Target, a bacterial N-acetyltransferase domain-containing protein (possibly just one domain of it): MLKIRPEALTDIPAIHHVHSLAFGRVNEADLVDALRRVGTLTISLVAVQAQRVVGHIAFSPVTIVSDTAAVEAIGLASMAVLPDYQRQGIGSQLVQAGLATCGKTR

Starting nanobody: QVQLVETGGGLVQAGGSLRLSCATSGFTFDGQYLGWYRQAPGKERELVASISYSGNPAYADSVKGRFTISRDNAKNTISLEMNSLKPDDTAVYYCNILYYYGTPGENWGQGTQVTVSS

Backbone model:
Amino acid sequence: MLKIRPEALTDIPAIHHVHSLAFGRVNEADLVDALRRVGTLTISLVAVQAQRVVGHIAFSPVTIVSDTAAVEAIGLASMAVLPDYQRQGIGSQLVQAGLATCGKTR
Amino acid sequence: QVQLVETGGGLVQAGGSLRLSCATSGFTFDGQYLGWYRQAPGKERELVASISYSGNPAYADSVKGRFTISRDNAKNTISLEMNSLKPDDTAVYYCNILYYYGTPGENWGQGTQVTVSS
Repeated sequence: MLKIRPEALTDIPAIHHVHSLAFGRVNEADLVDALRRVGTLTISLVAVQAQRVVGHIAFSPVTIVSDTAAVEAIGLASMAVLPDYQRQGIGSQLVQAGLATCGKTR
Repeated sequence: QVQLVETGGGLVQAGGSLRLSCATSGFTFDGQYLGWYRQAPGKERELVASISYSGNPAYADSVKGRFTISRDNAKNTISLEMNSLKPDDTAVYYCNILYYYGTPGENWGQGTQVTVSS
């Protein structure tokens, strides 16, 4: 049964692992660690199945600049699902949970 | 074989500071997330700070802003600078590997006692 919840401190290496495997490189995984370090990892949710982190989604602040205004918003920083767990709707569930969390925390 | 040796604990008054050090051997230091754990009497051991292989730290809410973890890859050591200490910080402190499944390494050092008096 899939569970989506906020990250715990012990999840951090698993989150890095999930992004690294999904992207085949460490850049996105390192970005998530960096956002956490500087305090801009506004929303961080893990998808857990059988006590394993199989997916993750991160949101961070962004500023949208137009000709007439600058608007503060929350943007998707990175999302990943372990390759063996992809195409099973986990990514969609992470997005839905992330957007719901944005509504509650704004 | 993995070895972890914690030092730097002691008795300190509330509001004081301590710096813990952890000497490591028997594993590839540069590739690991490492963490500081603590265990108060009658409580389970808990992770309070971690640091990635590239030096990115993370903290439990209870210590954020007061504790600083760091790593020295040249010396295969990690440190924990503890400021604004509170009686609730009283515990035996341990360092260990933090594996990607969220579990600590199987081998624990003796730990170092931190006692914070009011």

The site is a helical surface of the target, with Leu9, Thr10, Ile12, Pro13, Ala14, His16 and His17 in one stretch and Asp30, Asp33, Ala34, Arg36 and Arg37 in another. Numbering runs sequentially along each chain, with no antibody scheme. Every structure and effect here comes from computer prediction, not from measurement.

At the start, the nanobody's Tyr33 (CDR1) rests on target Ile12, Pro13 and His16 and hydrogen-bonds to target Asp33, while its framework Leu47 covers target Leu9 and Thr10. Its CDR2 residues Tyr53, Asn56 and Pro57 reach target His16, Asp30, Asp33 and Arg37, and its CDR3 residues Leu98 and Tyr100 meet at target Pro13. Each design edits the reference, meaning the best nanobody so far, and is compared with it.

The first design, with S50T, Y59P and Y100W, scores level with the reference. In CDR2, Thr50 sits more firmly on target Leu9 than serine does, and Pro59 only brushes that leucine, like the tyrosine before it. Trp100 reproduces tyrosine's packing on target Pro13, Ala14 and His17 and its backbone hydrogen bond to Ala14, so the larger ring finds no new partner. The edits are not kept.

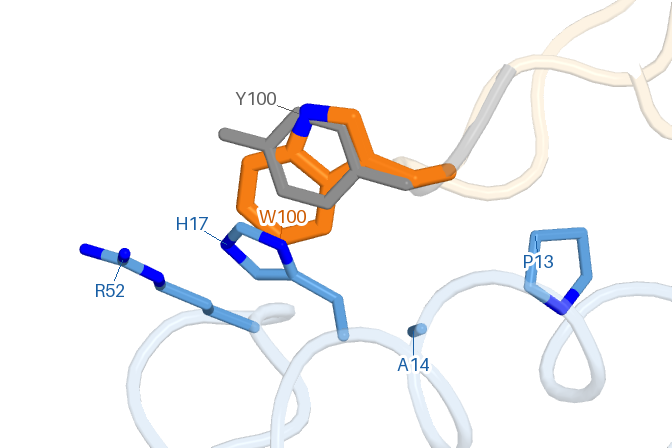
Y100W by target Pro13, Ala14 and His17, with the old side chain gray, the new one orange and target residues blue. Throughout, dashed lines are the polar contacts of just the one model drawn; some don't hold up in repeat predictions, and the text doesn't count them.

D30S in CDR1 and G105P in CDR3 also leave predicted binding about the same. Neither position touches the target consistently, before or after. The backbone bond from the nanobody's Tyr100 to target Ala14 disappears, apparently at little cost, and the reference stands.

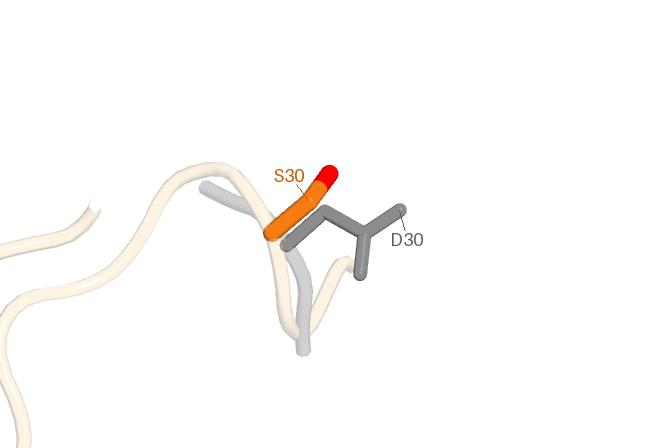
D30S, with no target residue near enough to draw.

Pairing S50I with A58M in CDR2 is expected to hurt. Both small residues originally just graze the target, whereas Ile50 packs against target Leu9 and Pro13, and Met58 against target Ile12 and Arg36. However, the nanobody's Asn56 stops packing on target Asp33. The added bulk may prop the loop away from the surface.

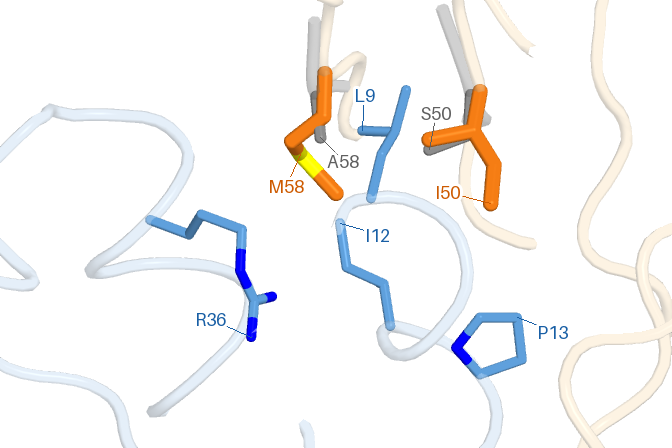
A58M and S50I among target Leu9, Ile12, Pro13 and Arg36.

For Y53D, Y59F and G102D, the predicted effect is strongly negative. No reliable binding pose emerges, so the new contacts are unknown. The nanobody's Tyr53 hydrogen-bonds to target His16 and Asp30, and an aspartate there could repel Asp30. The other edits, beside target Leu9 and Thr10, may contribute too.

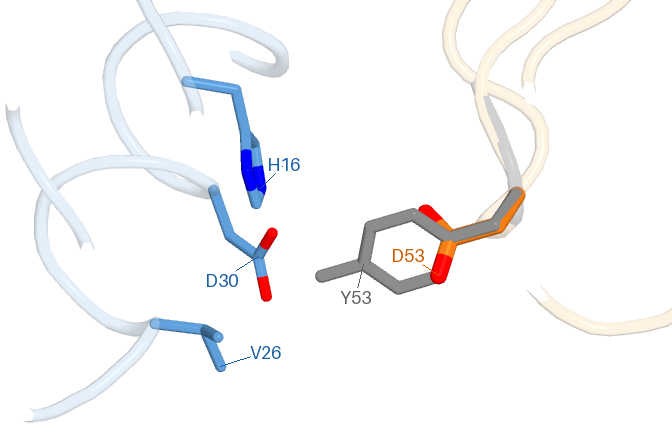
Y53D overlaid on the reference pose, near target His16, Val26 and Asp30.

With Y33R, Y59I and Y100Q, the design scores far below the reference and cannot be placed with confidence. Two aromatic rings flanking target Pro13 become flexible polar chains. Proline packs well against aromatic faces, so losing both is a plausible cause, though Ile59 is not ruled out.

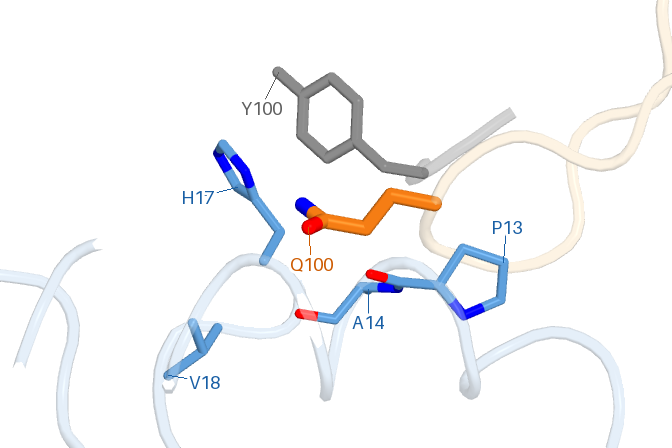
Y100Q overlaid on the reference pose, by target Pro13, Ala14 and His17.

G55L, P57I and Y100L yield a much poorer predicted binder, whose position on the target is uncertain. Leu100 is hydrophobic but lacks a flat face for target Pro13 and His17. CDR2 also loses the proline that meets target Arg37 and a glycine with no lasting contact, both of which may shape the loop.

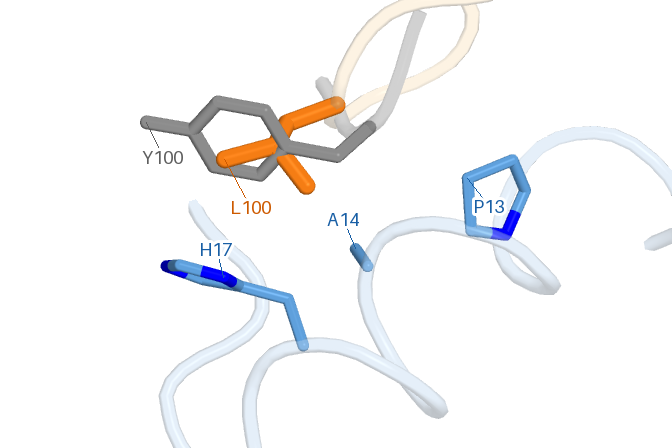
Y100L beside target Pro13, Ala14 and His17.

The design carrying Y59Q and G102I is predicted to bind much more weakly, with no dependable pose. The nanobody's Tyr59 and Gly102 only skim target Leu9 and Thr10, respectively, so lost contacts do not explain this. CDR3 may need glycine's small size or backbone freedom.

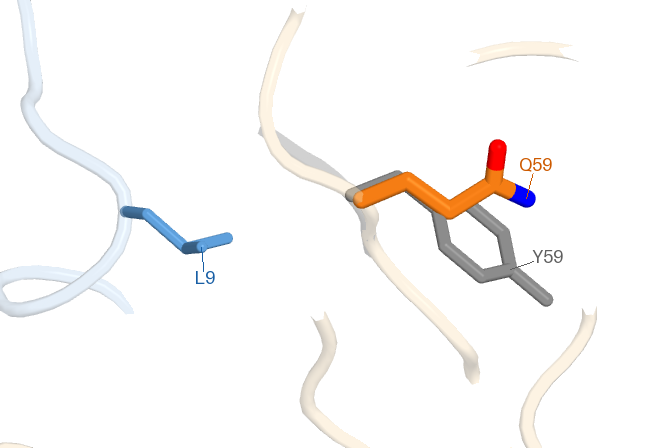
Y59Q overlaid on the reference pose, next to target Leu9.

Y53I with Y99K makes little predicted difference, and the reference stays. Ile53 gives up tyrosine's packing on target His16 and its hydrogen bonds to target His16 and Asp30, while Lys99 in CDR3 remains at the fringe of target Pro13. Those bonds look dispensable, perhaps because water can satisfy the same groups.

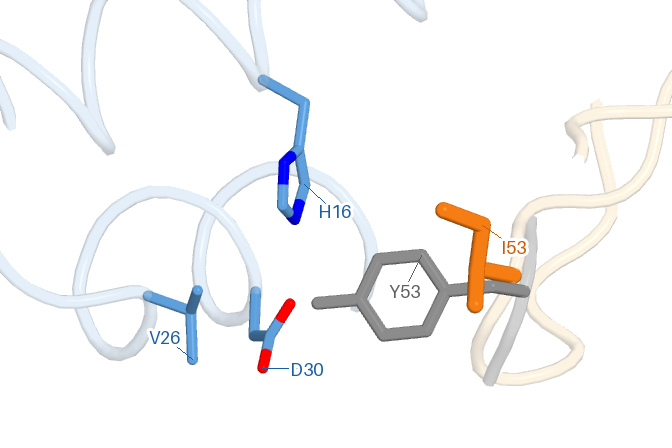
Y53I near target His16, Val26 and Asp30.

Combining N56Y and Y99P is expected to help, and this design becomes the reference. Asn56 packs on target Asp33 and Arg37 and hydrogen-bonds to the latter. Tyr56 trades that bond for broader coverage of target Asp30, Asp33, Ala34 and Arg37, even as the nanobody's Tyr53 loses its contacts. Pro99 lightly touches target Thr10 and Pro13 and might stiffen CDR3. The ring's wider footprint is an attractive explanation, but neither edit is tested alone.

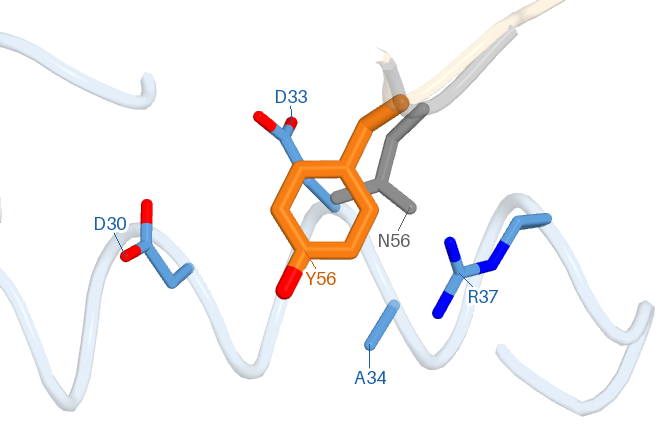
N56Y against target Asp30, Asp33, Ala34 and Arg37.

Y33V and Y101S score far below this new reference, leaving no trustworthy pose. Valine is probably too short to span target Ile12, Pro13 and His16 as the ring does. Ser101 also removes a CDR3 tyrosine that packs against and hydrogen-bonds to target Arg52, outside the helical patch.

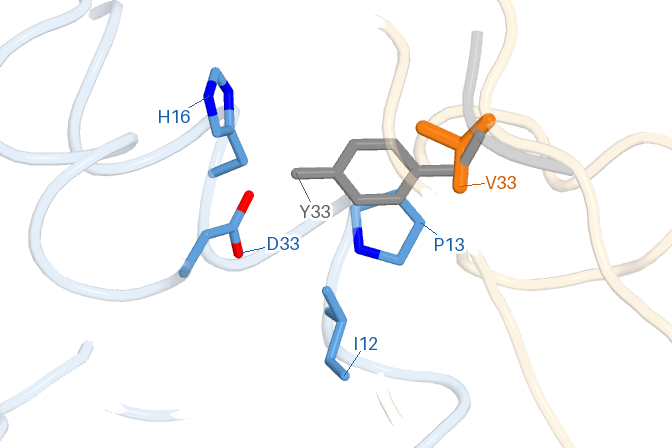
Y33V overlaid on the reference pose, by target Ile12, Pro13, His16 and Asp33.

The predicted effect of L98W, Y100R and Y101R is severely negative, and the docking is unresolved. Tryptophan may crowd the space that the nanobody's Leu98 fills over target Thr10 and Pro13. The arginines replace rings lying on target Pro13, His17 and Arg52, adding positive charge where it is unlikely to be welcome.

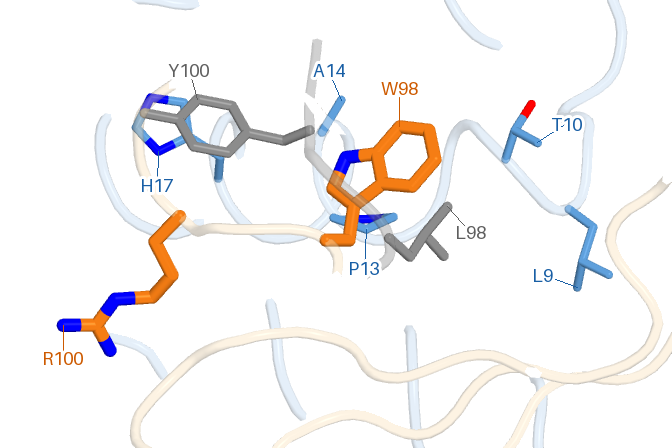
Y100R and L98W overlaid on the reference pose, around target Thr10, Pro13 and His17.

Y100F plus Y101R gives a poorer predicted binder. Phe100 preserves tyrosine's packing on target Pro13 and His17, but Arg101 replaces a hydrogen bond and packing with a like charge close to target Arg52. Repulsion is the likelier culprit, although the edits are not separated.

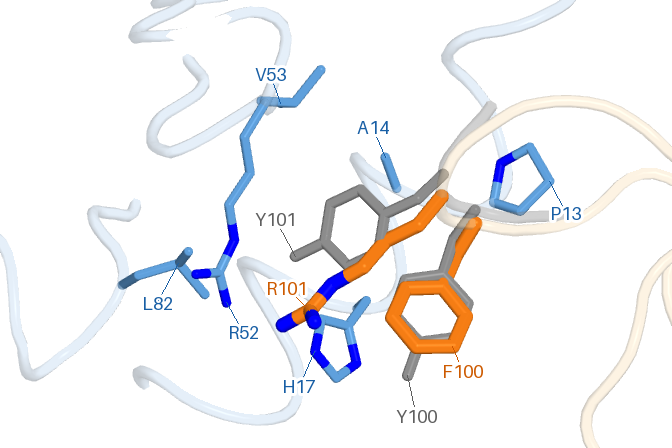
Y100F and Y101R with target Pro13, His17 and Arg52.

Y56I, L98Y and P99E are expected to hurt badly, and no convincing complex forms in the prediction. Isoleucine probably cannot match tyrosine's reach from target Asp30 to Arg37. Meanwhile, CDR3 gains a bulky ring and a charge near target Thr10 and Pro13.

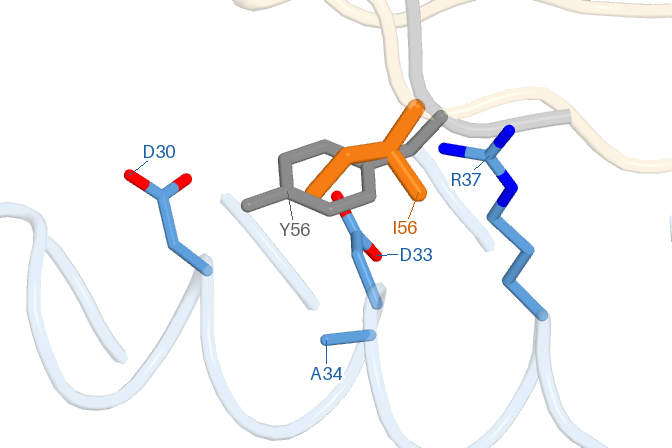
Y56I facing target Asp30, Asp33, Ala34 and Arg37.

With Y33F, L98G and Y100F, the nanobody is predicted to bind far more weakly and has no well-defined pose. Both phenylalanines retain a ring and shed only a hydroxyl, which at position 33 bonds to target Asp33. Gly98 removes a whole side chain from target Thr10 and Pro13, possibly leaving a cavity and loosening CDR3.

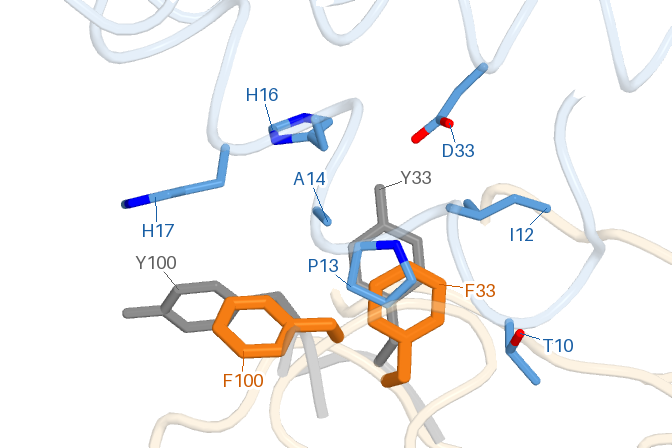
Y100F and Y33F overlaid on the reference pose, around target Ile12, Pro13, His16 and His17.

Y33S together with P57D scores well below the reference, a large drop with no credible placement. Serine cannot supply the ring's coverage of target Ile12, Pro13 and His16. Asp57 could in principle pair with target Arg37, but it sacrifices proline's packing and rigidity, and no rescue is evident.

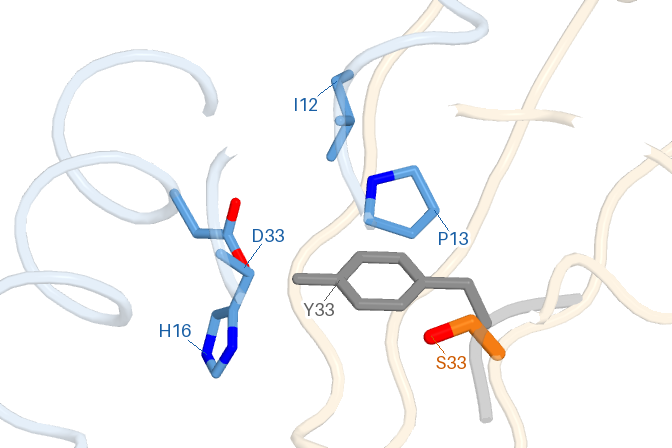
Y33S overlaid on the reference pose, near target Ile12, Pro13, His16 and Asp33.

The design with Y33F, L98V and G105P is predicted to bind more tightly and takes over as the reference. Phe33 still covers target Ile12, Pro13 and His16, without the bond to target Asp33. Val98 keeps target Pro13 but leaves Thr10, Pro105 makes no regular contact, and the nanobody's Tyr101 stops packing on target Arg52. The contacts do not explain the gain, which might reflect a snugger fit or a stiffer CDR3. Since Phe33 is tolerated here, Gly98 looks more suspect in the earlier Y33F design.

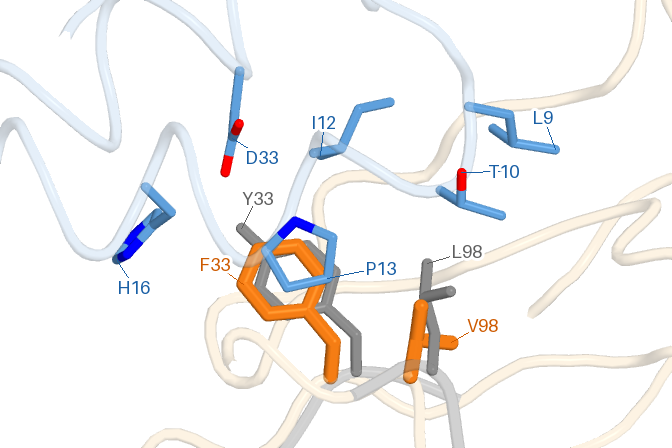
Y33F and L98V by target Thr10, Ile12, Pro13, His16 and Asp33.

S54D, A58Y and Y100F have a large negative predicted effect, and the binding mode becomes unclear. Asp54 puts a negative charge where serine grazes target Asp30. Tyr58 brings bulk near target Leu9, Ile12 and Arg36, echoing the design with Met58. The lost hydroxyl at position 100 may also matter.

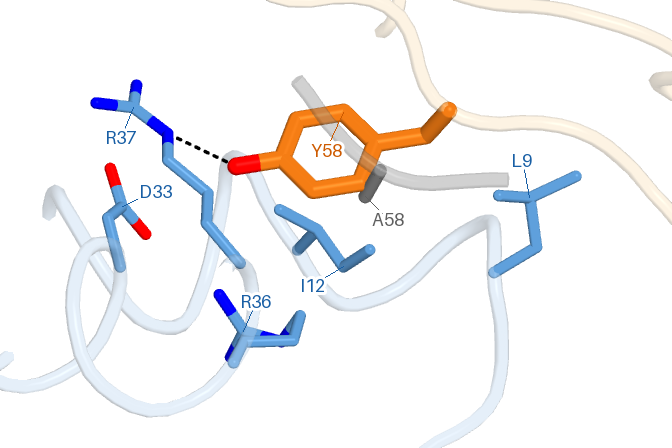
A58Y amid target Leu9, Ile12, Arg36 and Arg37.

F33I, Y56F and Y100W make a far poorer predicted binder that settles on no reliable pose. Positions 56 and 100 stay aromatic, so suspicion falls mainly on Ile33, which removes the ring over target Ile12, Pro13 and His16. An effect from Phe56, near target Asp30 and Asp33, or from Trp100 cannot be excluded.

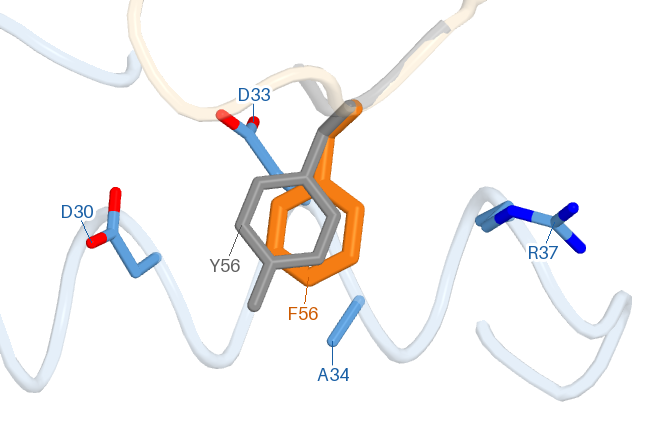
Y56F overlaid on the reference pose, by target Asp30, Asp33, Ala34 and Arg37.

P57K and P99I score far below the reference, again without a dependable pose. Lysine brings positive charge to where proline rests on target Arg37, while position 99 has only slight contact with target Pro13. Removing both prolines may also relax two loops at once.

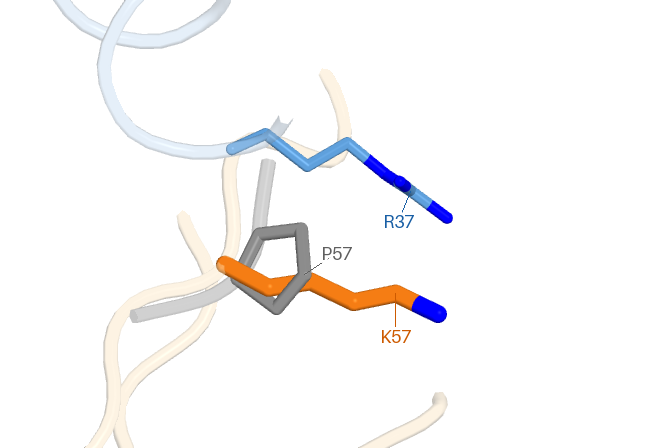
P57K overlaid on the reference pose, beside target Arg37.

The best design overall carries Y33F, N56Y, L98V, Y99P and G105P. It is a far better predicted binder than the start, with a confidently modelled interface.

Final nanobody: QVQLVETGGGLVQAGGSLRLSCATSGFTFDGQFLGWYRQAPGKERELVASISYSGYPAYADSVKGRFTISRDNAKNTISLEMNSLKPDDTAVYYCNIVPYYGTPPENWGQGTQVTVSS

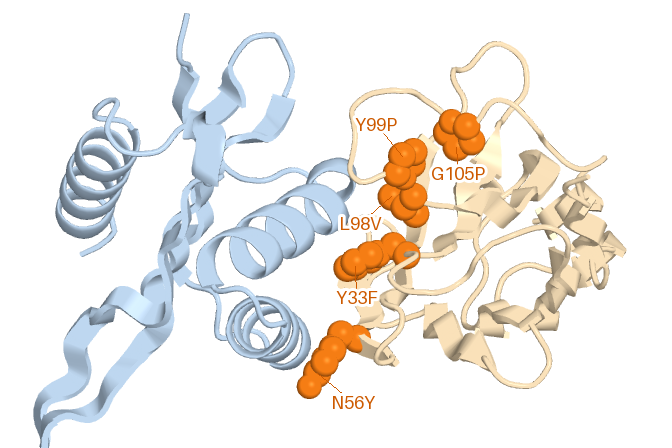
The final complex, with the target pale blue, the nanobody pale orange and the changed side chains as orange spheres.

The predictions favor a binder that surrounds target Pro13 with well-fitted, largely nonpolar side chains. Nanobody position 33 appears to need an aromatic ring over target Ile12, Pro13 and His16, with the hydroxyl optional. Position 100 suits another ring, preferably the existing tyrosine, on target Pro13 and His17. Position 98 suits a modest aliphatic residue such as valine or leucine, and Leu47, never edited, covers target Leu9 and Thr10. On the other helical stretch, they favor the nanobody's Tyr56 across target Asp30, Asp33 and Ala34, with its Pro57 against target Arg37. Hydrogen bonds seem less important than this packing.

They disfavor nonaromatic residues at nanobody positions 33 and 100, glycine or large rings at 98, bulk at 58, and replacing Pro57 or Gly102. Like charges also look risky, whether acids near target Asp30 or bases near target Arg37 and Arg52. Because every design combines edits, each of these preferences is an inference.